# Fitting a helical minibinder to a Klebsiella S24 family peptidase

The site on this Klebsiella S24 family peptidase posed a problem of mixed chemistry. Its strands presented leucines and phenylalanines, while the neighbouring loops were rich in acidic and amide side chains. A binder had to cover the greasy surface without stranding those polar groups away from water.

Target sequence: MNTGGEHEAKVQSRNSASDTFRVDVLDLTVSAGPGIINNEFIEVLRSVEYSESDARQMFNGRKADQIRIINVRGDSMSGTIEPGDLLFVDISVQRFDGDGIYAFLYDETAHVKRLQMMKDKLIVISDNKTYVPWEPIEKDEMNRVFVFGKVIGSMPQTYRKHG

Starting binder, 85 residues: SKKEKYKKLVKKIKKLWEKYKDKGKKKFKKKLKKLLKEKLEDAEEYRELIDELPEEFRGSKKPFVVLEIVRVAFSLIKEAEEKEQ

Computed backbone of the complex, before any changes:
């Protein structure tokens, strides 16, 4: 029921409805195996928009600017994260803040692994059990780790052509 | 103060990135390494820079430039610790 302000109301309503939750996809790949050094600057490749209700369910109230989508390579997290999955990463988490799956640098290489703190050692776990866990990262070696995000979800990418 | 020192340094790093972001990662890293060596003296200061980066880039549209800065800082820490031996 729009009157003389119909176009303005549509624009305001569309802007309000189109103020969707927009998450950037980065040109960044982390490794579930040997670390990866990206040779080019990380850029936004595209954005994905979610409805506010979907975002609330998927991201537990996090703001869109806290979340980035990145790629994963390698199979050492298989069973949890498969090669080629999109990773949803909370980039506001930039240190270990409890057991979970993290995106981090070890020295210069980027990784995705399950991290666990055990007494004062950081345990780096591959969910694919055919992989040997890393040697624990001792307290005096933790300065070789830079956490740049905590993985809050993942999504497989599958395309099937039917015509 | 120390925070003001690193805030000023991050500002210079952001300007450097804007200047070189379209000229290639290798050239930016070379200039960044030179800048950090000029402004900082030892592994402790490089670590202090790393600790300040998350706050200085909070809400940035391009947060992962921080990764390149951290990589250069890690390299410089290694160099500094090797010289101390």
């Amino acid at each position: 029921m729009n009157t003389g302000g119909e176009h303005e109301a549509k624009v305001q309503s569309r802007n309000s409805a189109s103020d969707t939750f927009r998450v950037d996809v980065l040109d960044l790949t982390v490794s579930a195996g040997p670390g990866i050094i990206n040779n080019e600057f990380i850029e936004v490749l595209r954005s994905v928009e979610y409805s506010e209700s979907d975002a609330r369910q998927m991201f537990n109230g996090r703001k869109a600017d806290q979340i980035r989508i990145i790629n994963v390579r390698g199979d050492s997290m298989s069973g949890t994260i498969e090669p080629g999955d999109l990773l949803f990463v909370d980039i506001s988490v930039q240190r270990f803040d409890g057991d979970g799956i993290y995106a981090f640098l070890y020295d210069e290489t980027a990784h995705v692994k399950r991290l666990q703190m055990m007494k004062d050692k950081l345990i780096v776990i591959s969910d694919n059990k055919t992989y040997v866990p890393w040697e624990p990262i001792e307290k005096d070696e933790m300065n070789r780790v830079f956490v740049f995000g905590k993985v809050i979800g993942s999504m497989p990418q599958t395309y099937r052509k039917h015509g | 103060s120390k925070k003001e020192k690193y805030k000023k340094l991050v500002k210079k790093i952001k300007k450097l990135w804007e200047k070189y972001k379209d000229k290639g990662k290798k050239k930016f890293k070379k200039k960044l390494k030179k800048l950090l060596k000029e402004k900082l003296e030892d592994a402790e200061e490089y670590r202090e820079l790393i600790d300040e980066l998350p706050e200085e880039f909070r809400g940035s549209k391009k947060p992962f430039v921080v990764l390149e800065i951290v990589r250069v800082a890690f390299s410089l820490i290694k160099e500094a610790e090797e010289k101390e031996q």

Nothing was measured experimentally; all structures and binding effects were computational predictions. Every mutation was in the binder, and target residues are always identified as such.

## Gly24Ala and Phe64Tyr

Predicted affinity for the Gly24Ala, Phe64Tyr variant went down from the start. Gly24, in a loop, had only grazed target Phe41, whereas Phe64 on helix 4 had lain against target Leu26, Leu28, Ile42, Ile91 and Phe148. A hydroxyl may have been unwelcome there, but the variant could not be placed reliably, and neither mutation was tested alone.

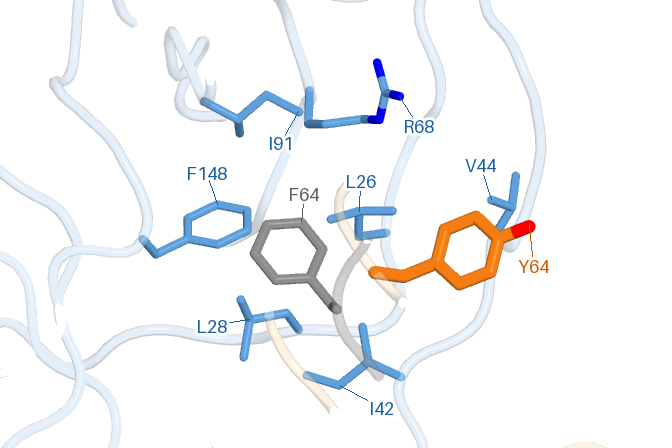
Phe64Tyr near target Leu26, Ile91 and Phe148, with the old side chain gray, the new one orange and target residues blue. Only one of the repeated predictions is pictured each time, with dashes for its possible hydrogen bonds; only those that persist from model to model count as bonds in the text.

## Phe28Gln and Glu68Asp

With Phe28Gln and Glu68Asp, affinity was expected to decrease sharply. Phe28 on helix 2 and Glu68 on helix 4 had both rested on target Phe41. No trustworthy binding geometry emerged, though removing a ring and shortening a side chain could have uncovered that phenylalanine.

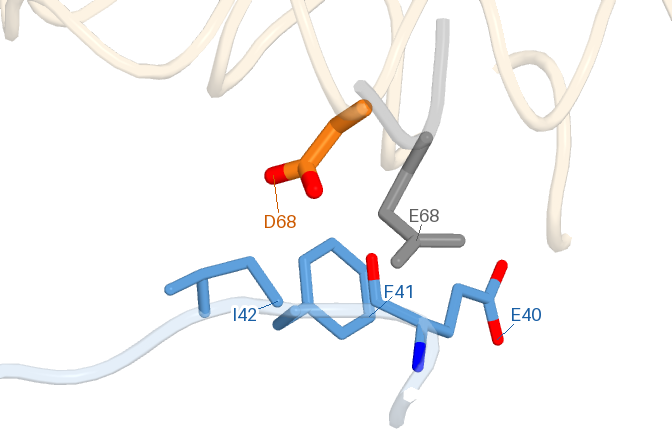
Glu68Asp beside target Glu40, Phe41 and Ile42.

## Phe64Val

Phe64Val improved predicted affinity, and this variant became the current lead. Of the ring's hydrophobic partners, valine kept only target Leu26. Elsewhere, binder Arg47 gained a salt bridge to target Asp107 while nearing the like-charged target Arg144, and binder Asp51 gained a backbone hydrogen bond to target Arg95. The smaller side chain perhaps let the whole binder settle differently.

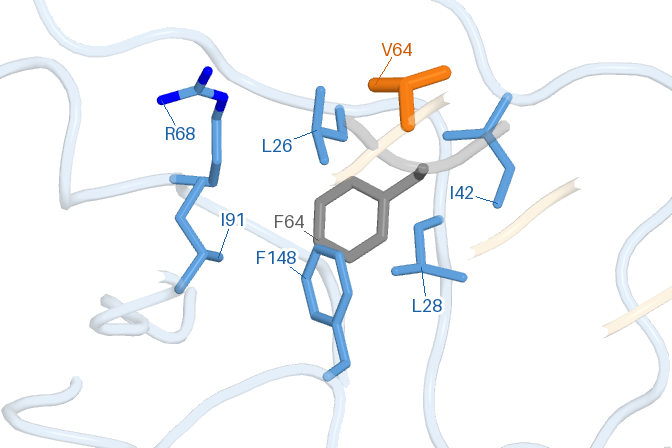
Phe64Val among target Leu26, Leu28, Ile42, Ile91 and Phe148.

## Lys29Arg and Glu68Tyr

The Lys29Arg, Glu68Tyr variant's computed affinity decreased greatly. On helix 2, Lys29 had hardly reached target Phe41, and arginine now formed a salt bridge with target Glu40. Tyr68 also leaned on that glutamate, giving up Glu68's packing on target Phe41 and hydrogen bond to the backbone of target Ile42. Binder Arg71 left that isoleucine too. The new ion pair apparently could not offset these losses.

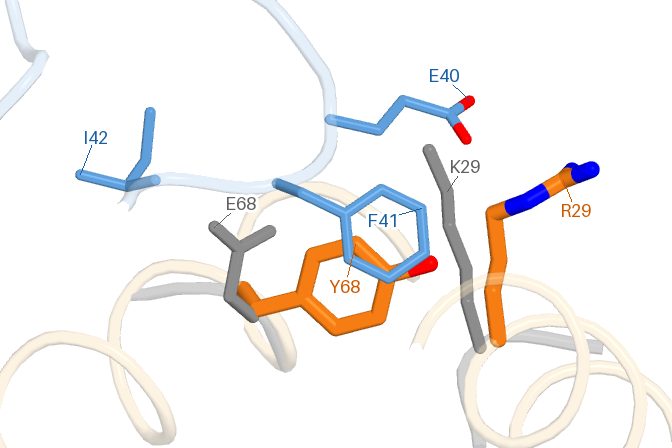
Glu68Tyr and Lys29Arg with target Glu40, Phe41 and Ile42.

## Arg71Ser

Modelled affinity following Arg71Ser fell below that of the current lead. From helix 4, arginine had hydrogen-bonded to the backbone of target Asn38 and touched target Ile42; serine merely brushed target Leu105 and Glu108. Salt bridges from binder Arg47 and Asp51 also disappeared. Serine was probably too short to engage the loops.

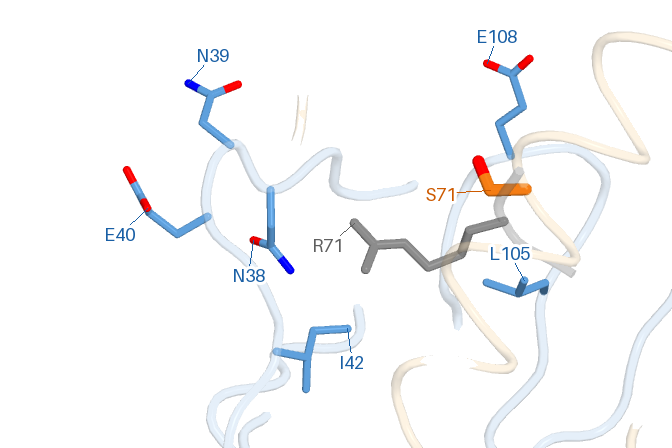
Arg71Ser with target Asn38, Ile42, Leu105 and Glu108.

## Lys25Phe, Ile50Leu and Phe74Leu

Against the current lead, Lys25Phe, Ile50Leu and Phe74Leu lowered predicted affinity substantially. Lys25 on helix 2 had lain on target Phe41 and paired with target Glu43. Ile50 on helix 3 had met target Phe146, and Phe74 on helix 4 had spanned target Leu105, Asp107, Glu108, Arg144 and Phe146. The new complex was too uncertain to interpret, and the blame could not be divided.

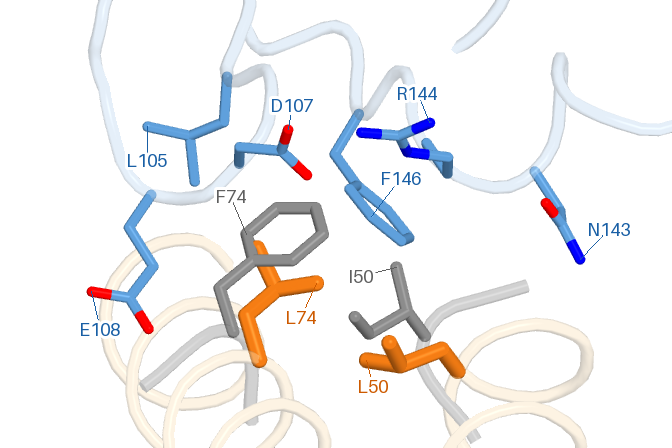
Phe74Leu and Ile50Leu near target Leu105, Arg144 and Phe146.

## Arg47Tyr

Predicted affinity for the Arg47Tyr variant went down steeply. Arg47, on helix 3, had packed against target Asn143 and paired with target Asp107. With tyrosine, the binder found no convincing placement, suggesting that a rigid, neutral ring could not replace a flexible cation at this polar spot.

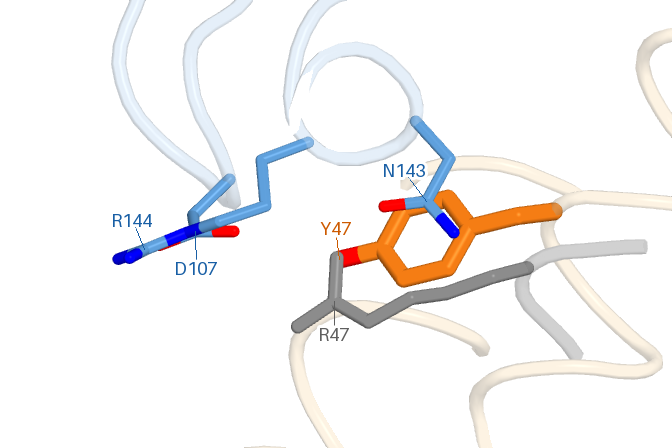
Arg47Tyr, laid onto the earlier design's pose, beside target Asp107, Asn143 and Arg144.

## Pro54His, Leu67Tyr and Phe74Met

With Pro54His, Leu67Tyr and Phe74Met, affinity was expected to decrease. His54 on helix 3 kept target Phe146 but lost proline's contacts with target Gln94 and Arg95. On helix 4, Tyr67 added target Leu28 to leucine's partners, while Met74 lost target Glu108. Binder Arg47 and Asp51 lost their salt bridges and binder Arg58 approached target Arg95, so poorer electrostatics may have contributed.

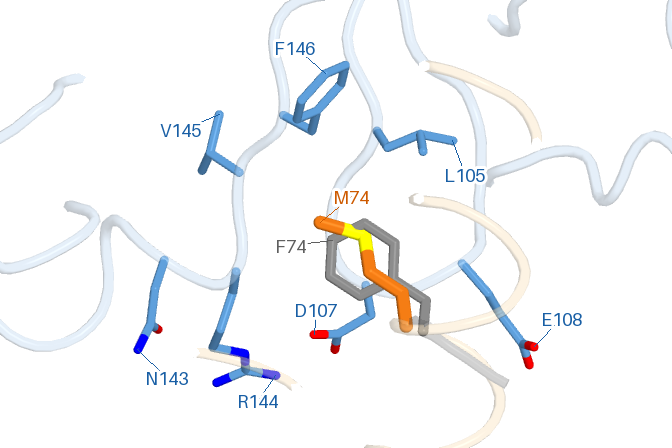
Phe74Met with target Leu105, Asp107, Glu108, Arg144 and Phe146.

## Pro63Ile, Leu67Ile and Lys78Arg

Together, Pro63Ile, Leu67Ile and Lys78Arg improved computed affinity, and all three helix 4 mutations were carried forward. Position 63 still touched target Ile91, and position 78 still paired with target Glu108. Ile67 kept target Ile42, Leu105 and Phe148 but released target Phe146. Binder Val70 gained target Leu105, while binder Arg47 and Asp51 lost their salt bridges. These exchanges did not clearly explain the gain.

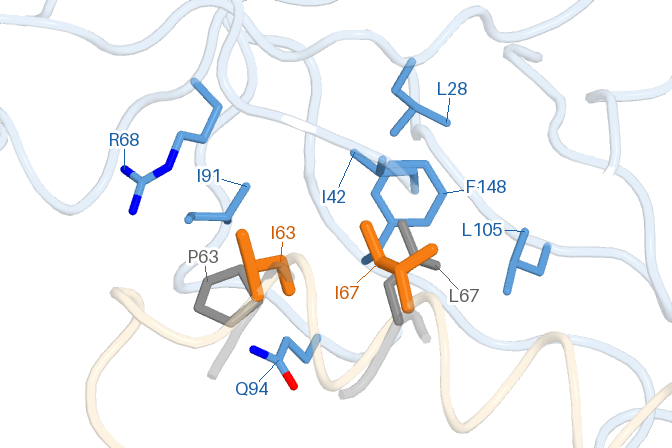
Leu67Ile and Pro63Ile among target Ile42, Ile91, Leu105 and Phe148.

## Arg78Tyr

The Arg78Tyr variant's predicted affinity decreased markedly. Arginine's salt bridge with target Glu108 vanished, and tyrosine made no lasting contact in exchange. The simplest reading was that this position needed a positive charge to engage the acidic loop.

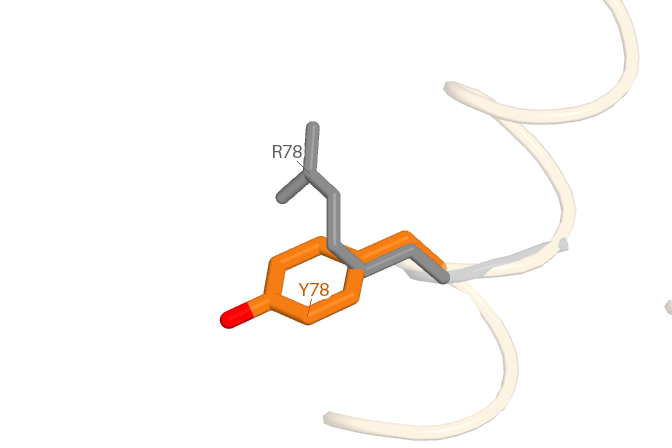
Arg78Tyr, with the old binder laid onto the new pose and no target residue near enough to draw.

## Phe28Tyr and Ile63Phe

Modelled affinity following Phe28Tyr and Ile63Phe dropped far below the current lead's. Position 28 stayed on target Phe41, and Phe63 reached beyond target Ile91 to target Leu26 and Phe148. However, the binder shifted, and its Arg47, Pro54 and Val64 lost target Asn143, Phe146 and Leu26, respectively. The added bulk may have bought local contacts at the expense of overall fit.

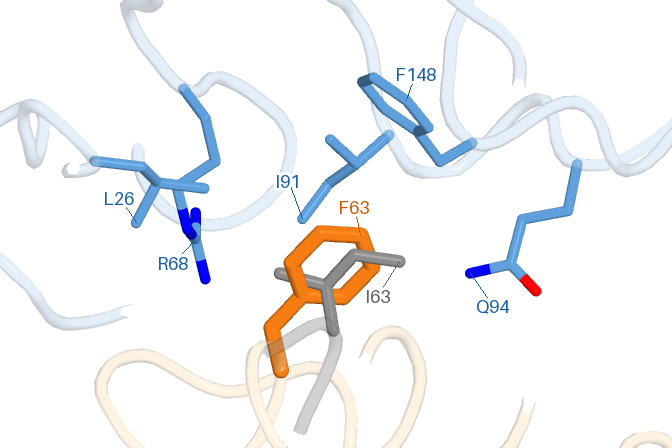
Ile63Phe near target Leu26, Ile91 and Phe148.

## Glu68Gln and Val70Thr

Relative to the current lead, Glu68Gln with Val70Thr lowered predicted affinity. Gln68 kept target Phe41 but traded target Ile42 for a hydrogen bond to the backbone of target Glu40. Thr70, on helix 4, sat against target Leu105 and Phe146 as valine had, possibly paying to bring a hydroxyl onto a nonpolar surface.

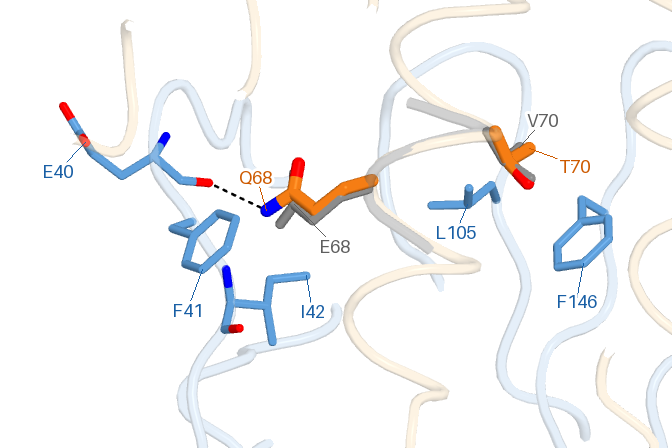
Glu68Gln and Val70Thr with target Glu40, Phe41, Leu105 and Phe146.

## Lys33Arg and Arg47Tyr

Predicted affinity for the Lys33Arg, Arg47Tyr variant went down heavily, and its binding geometry was uncertain. Lys33 on helix 2 had made no persistent contact, whereas Arg47 had been hydrogen-bonding to target Asn143, including its backbone. Given its earlier result alone, Arg47Tyr was the likelier cause.

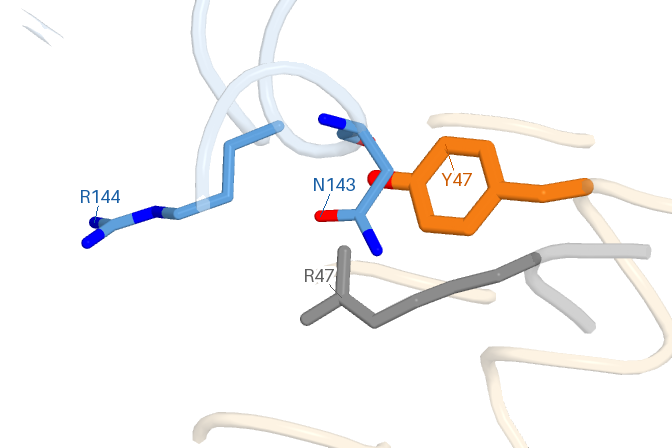
Arg47Tyr, superposed on the earlier design's pose, with target Asn143 and Arg144.

## Arg47Ala, Phe74Trp and Arg78Asn

With Arg47Ala, Phe74Trp and Arg78Asn, affinity was expected to fall a long way. The mutations removed the arginines that had held target Asn143 and Glu108, and enlarged the ring lying on target Leu105 and Phe146. No dependable complex resulted, and tryptophan's own effect remained unknown.

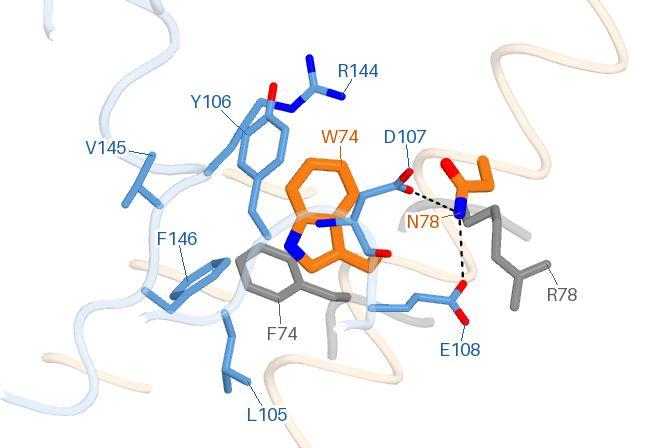
Phe74Trp and Arg78Asn near target Leu105, Glu108 and Phe146.

## Lys61Arg and Val66Arg

Lys61Arg with Val66Arg weakened computed affinity. Loop residue Lys61 had skimmed target Asp65 and Arg68, and its replacement found no stable partner. On helix 4, Arg66 kept valine's contact with target Phe146 and added a hydrogen bond to target Gln94, but binder Pro54 came off that phenylalanine. A long, charged side chain may have disturbed the packing there.

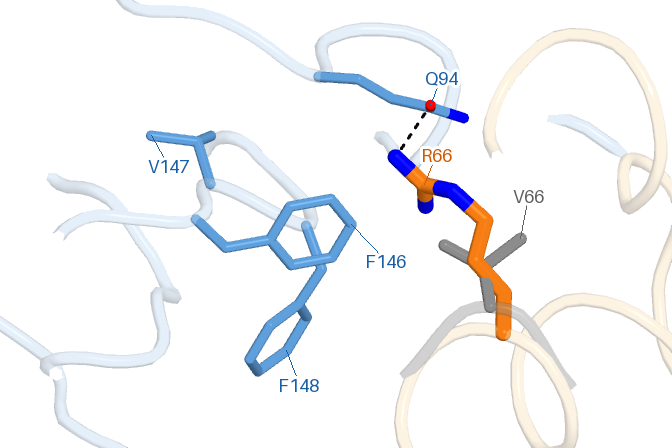
Val66Arg beside target Gln94, Phe146 and Phe148.

## Glu68Gln

The Glu68Gln variant's predicted affinity was roughly maintained, and the mutation was not kept. Packing on target Phe41 and Ile42 gave way to a hydrogen bond with the backbone of target Glu40, while binder Arg71 gained one with the backbone of target Asn39. The charge thus seemed dispensable, which pointed to Val70Thr as the liability in the earlier pair.

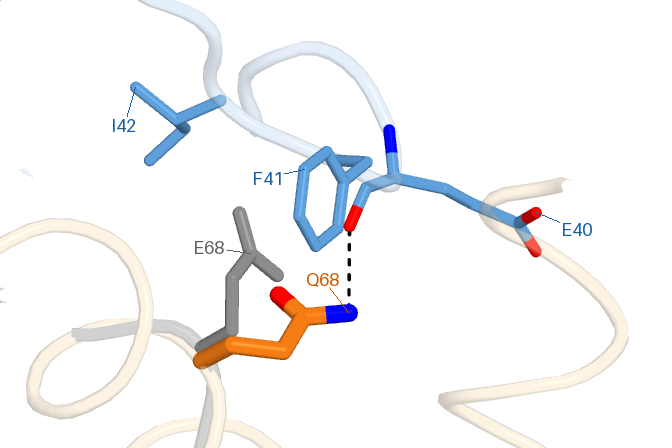
Glu68Gln with target Glu40, Phe41 and Ile42.

## Trp17Tyr and Val66Leu

Modelled affinity following Trp17Tyr and Val66Leu rose above the current lead's, and both were retained. Position 17 on helix 1 still met target Phe41, and position 66 still met target Phe146. Binder Ile63 gained target Leu26, and both it and binder Val64 formed backbone hydrogen bonds to target Glu43, although binder Val64 and Ile67 lost target Ile42. The benefit may have come from this rearrangement, but neither mutation could be credited alone.

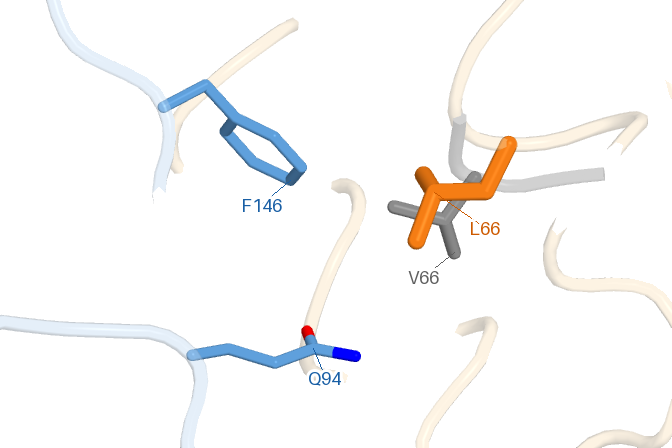
Val66Leu beside target Gln94 and Phe146.

## Arg47Lys

With the current lead as baseline, Arg47Lys lowered predicted affinity. Lysine preserved both the charge and the packing on target Asn143, but binder Ile63 lost its backbone hydrogen bond to target Glu43. Charge alone seemed insufficient; arginine's broad, hydrogen-bonding guanidinium group probably mattered too.

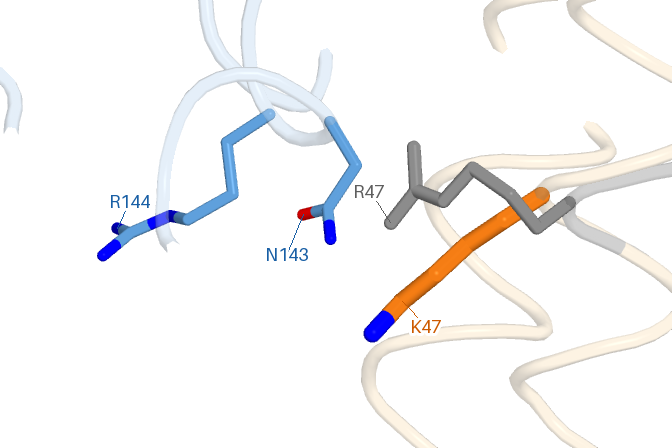
Arg47Lys beside target Asn143 and Arg144.

## The final design

The best design was the Trp17Tyr, Val66Leu variant, which also carried Pro63Ile, Phe64Val, Leu67Ile and Lys78Arg. It was predicted to bind far better than the start, with a confidently modelled interface.

Final sequence: SKKEKYKKLVKKIKKLYEKYKDKGKKKFKKKLKKLLKEKLEDAEEYRELIDELPEEFRGSKKIVVLIEIVRVAFSLIREAEEKEQ

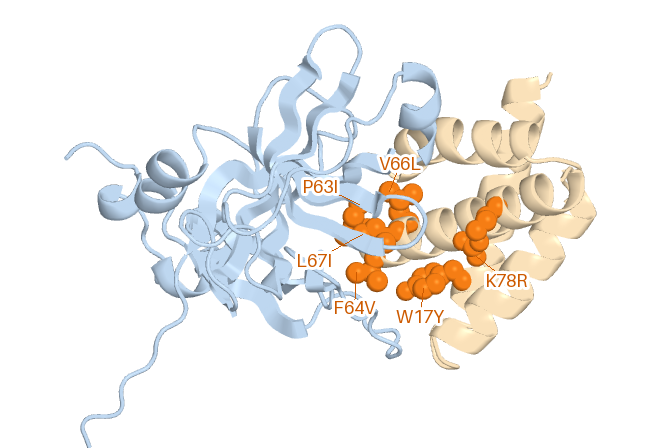
The final complex, with the target pale blue, the binder pale orange and side chains that differ from the start as orange spheres.

## What this target wants from a binder

The predictions favored a largely aliphatic face on helix 4, with Ile63, Leu66, Ile67 and Val70 covering target Leu26, Leu28, Leu105, Phe146 and Phe148, and the ring of Phe74 extending that cover. Valine was preferred to phenylalanine at 64, within a stretch that made backbone hydrogen bonds to target Glu43. Binder Ile50 and Pro54 helped enclose target Phe146, while binder Tyr17, Lys25, Val65 and Glu68 surrounded target Phe41; glutamine served about equally well at 68.

Around that core, the predictions favored long, basic side chains: Arg47 against target Asn143, Arg71 reaching the backbone of target Glu108, and Arg78 pairing with its carboxylate. They disfavored tyrosine at 47 or 78, serine at 71, even lysine at 47, and probably a hydroxyl at 70. Introducing aromatics at 25, 63, 67 or 68, or replacing Phe28 or Phe74, also accompanied weaker predicted binding, though only ever alongside other mutations.